Biochemist: The target is a RelE family toxin of a type II toxin-antitoxin system from an unclassified Streptomyces, possibly just one domain. The binder is an 83-residue minibinder.

Target sequence: MNYTIVWHIDALRALRRFADDDPDGVKDVRAAVAALALDARPPGSYAYGPDYARLRIGAYRVTYEINAGQLTITAFHLGRVG

Starting binder: MISEEEEEIERKIFERILKEIKEFIEELEEAGYEEDDEQDELIILYYVFEKLVEQGNLEEARIKYEEFKRQKERVIKKLEKKR

Folding the sequences together gives this model.
């Protein structure tokens, strides 16, 4: 069962901002978030209850919502350490 | 009972609060603090609060904002200990 990936405007803006100085890292982030459509809780994800999780990709952290009723995953926050 | 005018005022107050919260979260990220579970929980509370305001569910939004404020205090105290 596949989820639809939705980017919240705040996360999308952050993604575009990080792409200016780290396009390869952002490419990895895009790929990892796209893969959530097939596995909402991949190895290395951390759960905050049944509906929220974070995923680390290199120096990046994506926080997302899993909405099983609507079959959507919303990436709503993207951060970078360093 | 909240009148339509009072609801409009409260919605505008919450929209201003959401902008201030967004700025605070961005400042934490720019300061380079390491991620932790308490900061993740704060970000989730912000997202939930934002959705409730957008849905017009202002009573639940008020409750969530109180929860957010308590979590923000915990995060700030933790960061102050790191100095």

What does the site look like?

Structural biologist: It is mostly strands, carrying the target's aromatic Y46, Y48, Y52 and F76 and its basic R54, R56 and R61. The binder meets it mainly through helix 2. Every structure here is predicted, and every binding outcome is computed from those structures rather than measured.

Biochemist: Each variant builds on the running best, initially the starting binder. Does E35K+Y47K+E50L+K51L strengthen binding?

Structural biologist: No, predicted binding gets far weaker. The mutations replace residues that paired with the target's arginines, H8 and E65, and remove a ring lying against its Y52 and F76. The variant cannot be placed reliably, so its new contacts are unknown.

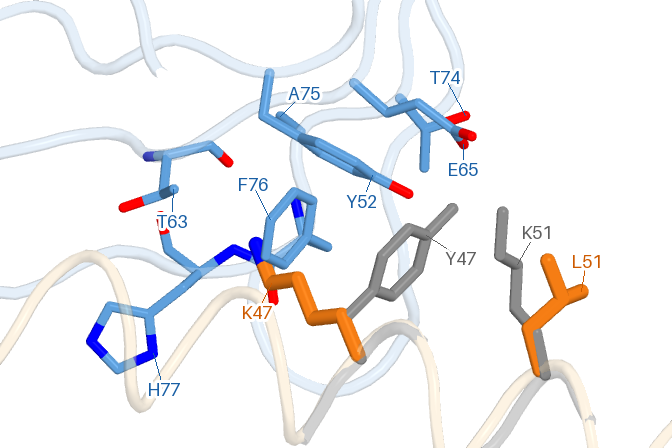
Binder Y47K+K51L, overlaid on the earlier pose near target Y52, E65 and F76, with old side chains gray, new ones orange and target residues blue. Here and below, any dashes link polar atoms that lie close in one sampled model; only those that persist from model to model count as bonds in the text.

Biochemist: How would you characterise E35Y+D36E+E41D+E50K?

Structural biologist: Unfavourable: modelled binding suffers. Binder E36 and K50 gain salt bridges to target R56 and D10 respectively, and D41 still touches target Y48. That apparently cannot offset losing binder E35's bridges to the arginines and D37's hydrogen bonds to target Y46 and Y48.

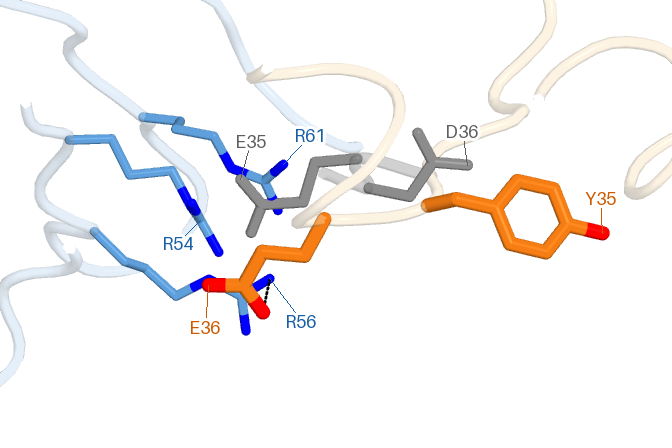
Binder E35Y+D36E beside target R54, R56 and R61.

Biochemist: Suppose E35K alone were present. Would this be a poorer binder?

Structural biologist: Yes, a poorer one in the prediction. This loop residue trades its salt bridges for a hydrogen bond to target H77, and binder D40 loses its bridge to target R61. Placing positive charge by an arginine cluster is the likely cost.

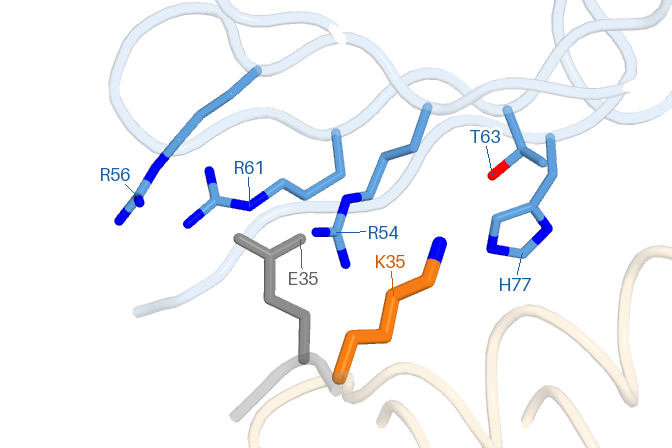
Binder E35K with target R54, R56, R61 and H77.

Biochemist: Does I44V, in helix 2, strengthen binding?

Structural biologist: No, computed binding gets weaker. Isoleucine reaches target Y48, Y52, T63 and F76, whereas valine, one carbon smaller, keeps only Y52 and probably underfills the space. Binder D37's hydrogen bonds also disappear.

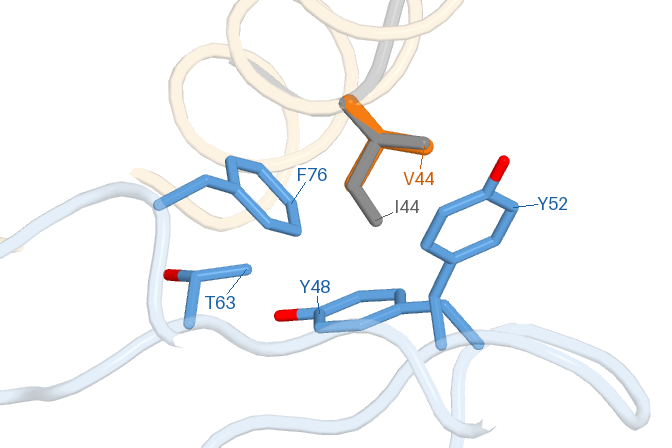
Binder I44V among target Y48, Y52, T63 and F76.

Biochemist: What is the effect of V48I, one turn along?

Structural biologist: Neutral: predicted binding is essentially unaltered. Isoleucine rests against target Y52, which valine only grazed, while binder D37 loses its hydrogen bond to target Y46. The mutation is not kept.

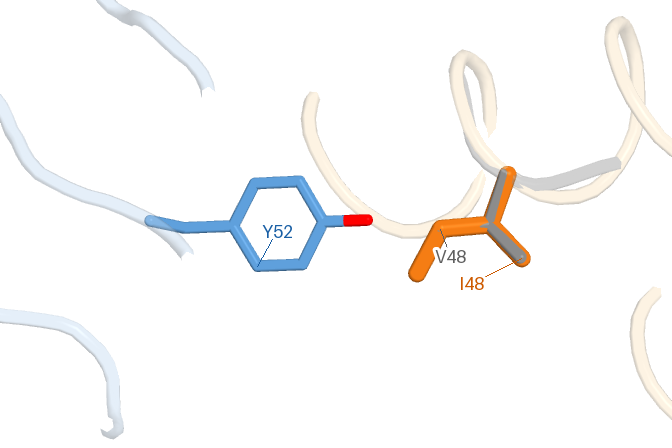
Binder V48I beside target Y52.

Biochemist: With V48Q instead, would the binder be poorer?

Structural biologist: No, it is predicted to be better, and it becomes the running best. Glutamine both lies against target Y52 and hydrogen-bonds to it. Since isoleucine adds packing without benefit, the polar bond probably makes the difference.

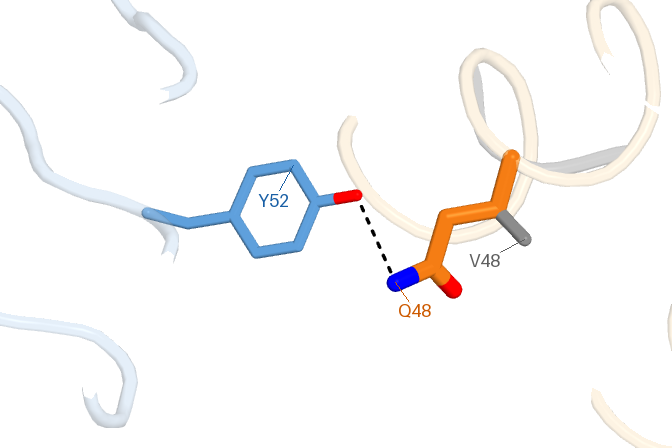
Binder V48Q beside target Y52.

Biochemist: Does adding E29F+E35Q+D40I+K51F strengthen binding?

Structural biologist: No, modelled binding weakens. Binder positions 35 and 40 give up salt bridges to the arginines, and position 51 loses target E65. Binder F29 and I40 still make packing contacts and Q35 hydrogen-bonds to target R54, but these seem poor substitutes for paired charges.

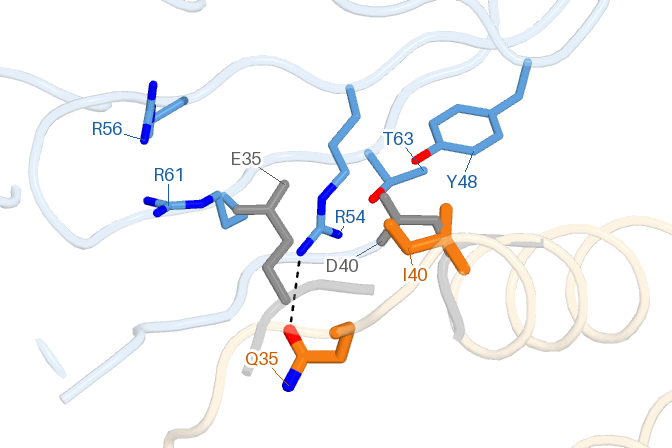
Binder D40I+E35Q near target Y48, R54, R56 and R61.

Biochemist: Characterise the effect of I43L+I44F+Y47W+Q48V.

Structural biologist: Strongly unfavourable: predicted binding suffers badly, and no dependable arrangement emerges. These helix 2 positions covered target Y48, Y52, T63, F76 and H77. Larger rings may not fit, and valine cannot make glutamine's hydrogen bond, but the blame cannot be apportioned.

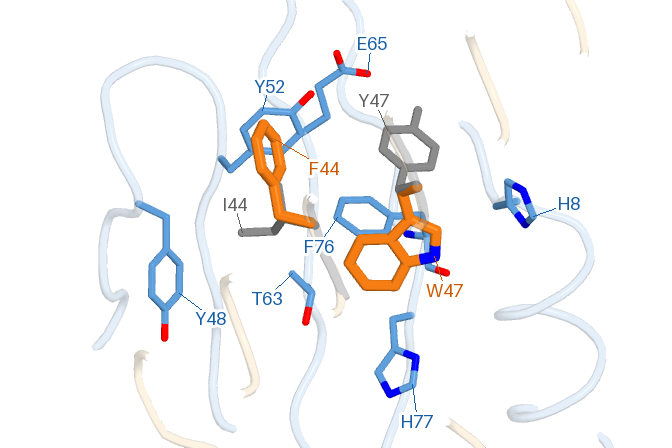
Binder Y47W+I44F, overlaid on the earlier pose near target Y48, Y52 and F76.

Biochemist: Suppose helix 2 carried E50H. Would the binder be poorer?

Structural biologist: Yes, by the prediction. Histidine removes a negative charge near target D10, but glutamate's hydrogen bond to target H8 dwindles to a glancing contact, and binder Y47 loses H8 too. Those losses may outweigh the relief from repulsion.

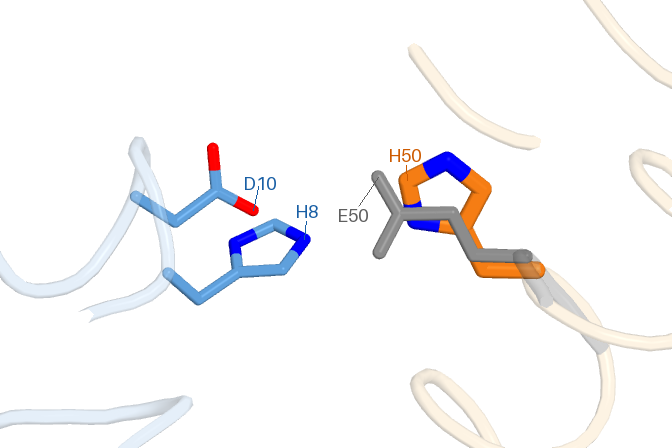
Binder E50H with target H8 and D10.

Biochemist: Does D37I+I43E+Y47F+Q48R strengthen binding?

Structural biologist: No, it is expected to weaken. Binder E43 gains a salt bridge to target R61 and hydrogen bonds to target T63 and H77. The other mutated positions keep some packing but lose hydrogen bonds to target Y46, Y48, E65 and Y52, possibly the greater cost.

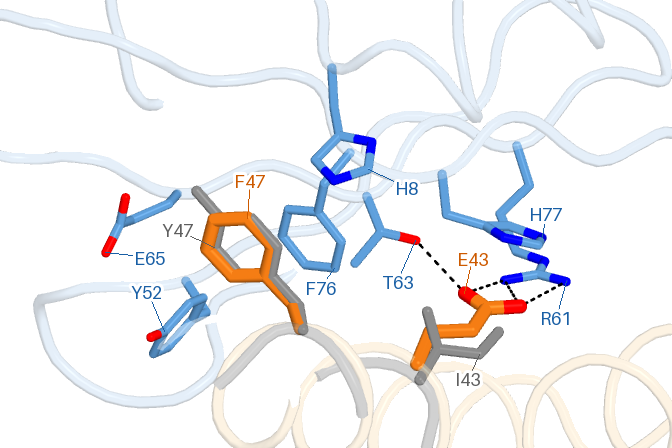
Binder Y47F+I43E near target Y52, R61, E65 and H77.

Biochemist: How would you describe L18I+D36E+D37V+Q39L?

Structural biologist: Favourable: predicted binding improves, making this the running best. Two previously unengaged positions early in helix 2 join the interface: E36 forms salt bridges with target R54, R56 and R61, and L39 leans on that R61. Binder V37 keeps packing against target Y46 and Y48 without aspartate's polar bonds, while I18 in helix 1 makes no lasting contact. Binder E26 and E29 also gain bridges to target R17 and R61 respectively. Glutamate's longer reach at 36 plausibly helps, though an earlier losing combination also contains it.

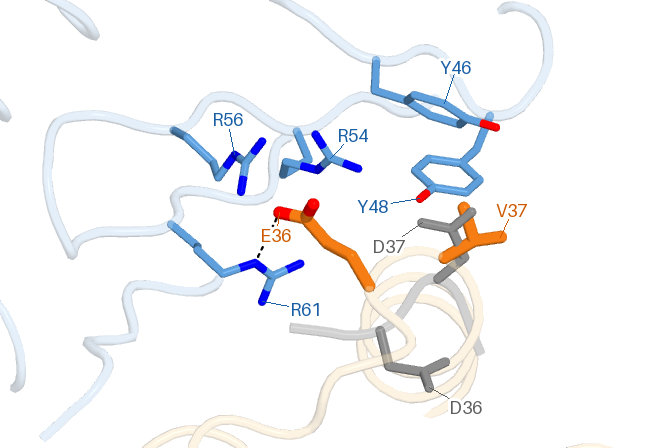
Binder D37V+D36E with target Y46, Y48, R54, R56 and R61.

Biochemist: Would F14Y+E34K+E41Q+E50S make it a poorer binder?

Structural biologist: No, about as good as before in the model, so the running best stands. Binder positions 14 and 34 stay unengaged, and Q41 retains target Y48. S50 removes the charge near target D10, while binder E26 loses its bridge. By now E50 has no hydrogen bond to target H8 to lose, which may explain the tolerance.

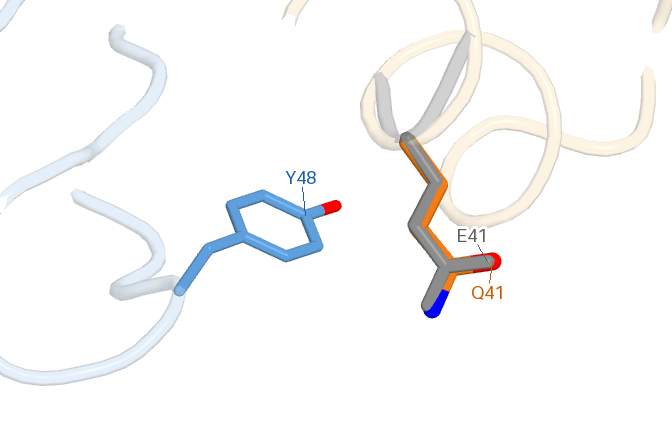
Binder E41Q beside target Y48.

Biochemist: Does Y33F strengthen binding?

Structural biologist: No, computed binding stays about the same, and tyrosine is retained. Neither ring at this binder loop position touches the target consistently.

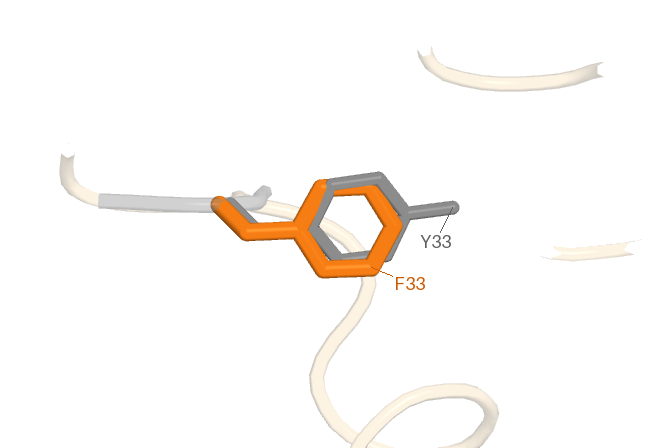
Binder Y33F, with no target residue near enough to draw.

Biochemist: Characterise the effect of Y47M.

Structural biologist: Unfavourable: modelled binding suffers. Tyrosine spans target Y52, E65 and F76 and hydrogen-bonds to E65, while methionine keeps only F76. Binder I44 also loses target T63. A flexible chain apparently cannot replace the broad ring and its hydroxyl.

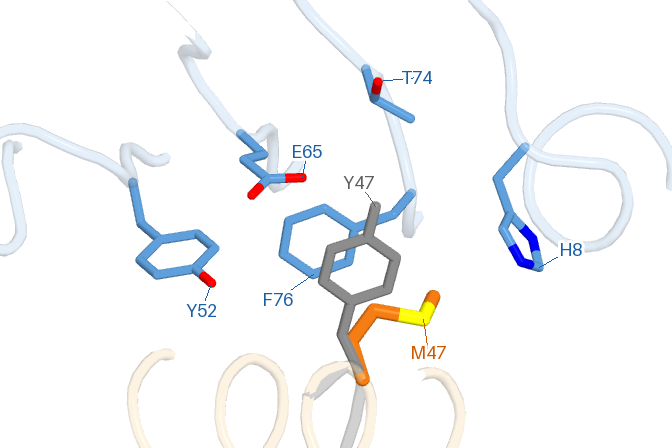
Binder Y47M near target Y52, E65 and F76.

Biochemist: Suppose E30P+I43V+Q48N+K51Y were present. Would the binder be poorer?

Structural biologist: Yes, far poorer in the prediction, with no trustworthy placement. Proline could distort helix 1 where binder E30 made a backbone hydrogen bond with target G82. The other mutations shorten side chains that met target T63, H77 and Y52, and remove the charge paired with target E65. Any could contribute.

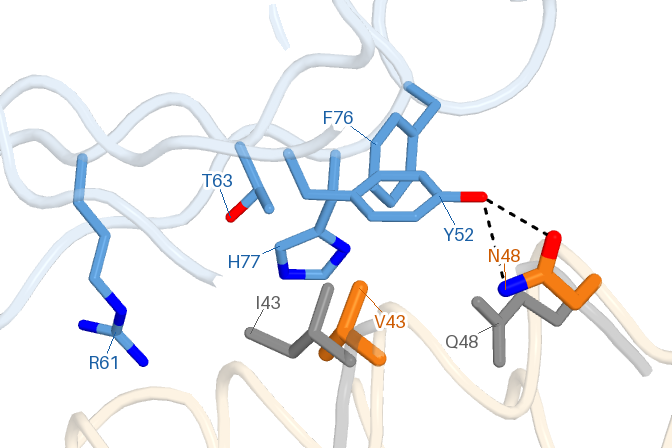
Binder I43V+Q48N with target Y52, T63 and H77.

Biochemist: Does E29L+E30G+Y47T+E50S strengthen binding?

Structural biologist: No, predicted binding gets much weaker, and the complex is too uncertain to show new contacts. Leucine cannot reproduce binder E29's polar bonds to target R61 and H77, glycine may loosen helix 1, and threonine lacks Y47's ring. Disturbing both helices together is a plausible cause.

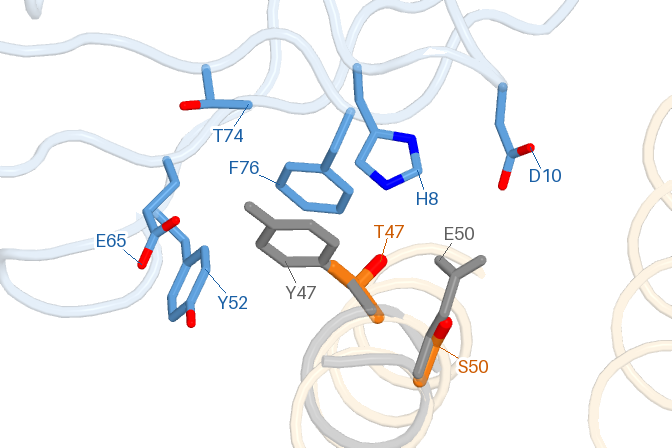
Binder Y47T+E50S, overlaid on the earlier pose near target H8, D10, Y52 and E65.

Biochemist: What is the effect of I43A?

Structural biologist: Unfavourable: computed binding suffers. Alanine keeps target H77 but loses T63, and binder E29, E30 and E41 lose contacts with target G79, G82 and Y48 respectively. Extra packing by binder I44 and Y47 seemingly fails to compensate for the missing bulk.

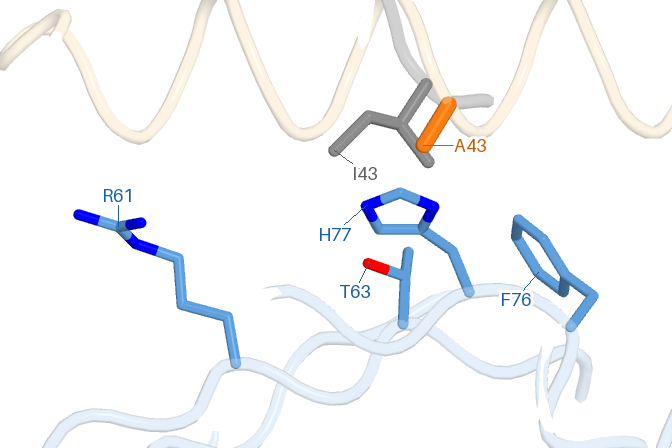
Binder I43A among target R61, T63, F76 and H77.

Biochemist: Which design is best overall?

Structural biologist: The one carrying L18I+D36E+D37V+Q39L+V48Q. It is predicted to bind far better than the start, with a confidently modelled interface.

Final binder: MISEEEEEIERKIFERIIKEIKEFIEELEEAGYEEEVELDELIILYYQFEKLVEQGNLEEARIKYEEFKRQKERVIKKLEKKR

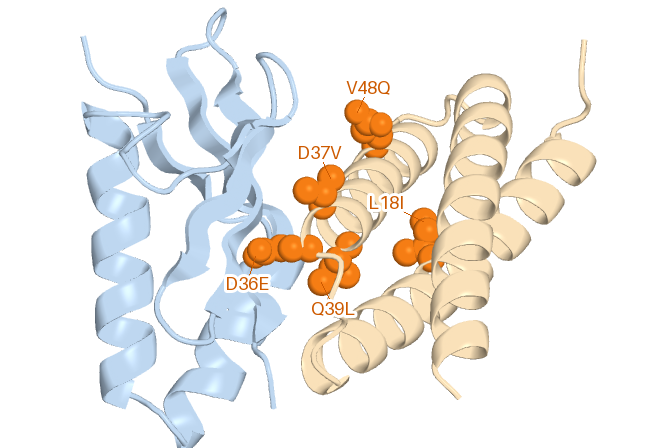
The final complex, with the target pale blue, the binder pale orange and side chains changed from the start as orange spheres.

Biochemist: So what does this target want from a binder?

Structural biologist: The predictions favour acidic side chains facing the target's arginines, finally supplied by binder E29, E36 and D40, with nonpolar V37 and L39 alongside, though the changes at 36, 37 and 39 are supported only as a group. Against the target's aromatic surface, they favour isoleucine at binder positions 43 and 44, tyrosine at 47, and a hydrogen-bonding glutamine at 48. Binder K22 and K51 complement target D10 and E65, although neither is tested alone.

They argue against lysine at binder position 35, smaller side chains at 43 or 44, losing the ring at 47, and trading several polar bonds for packing alone.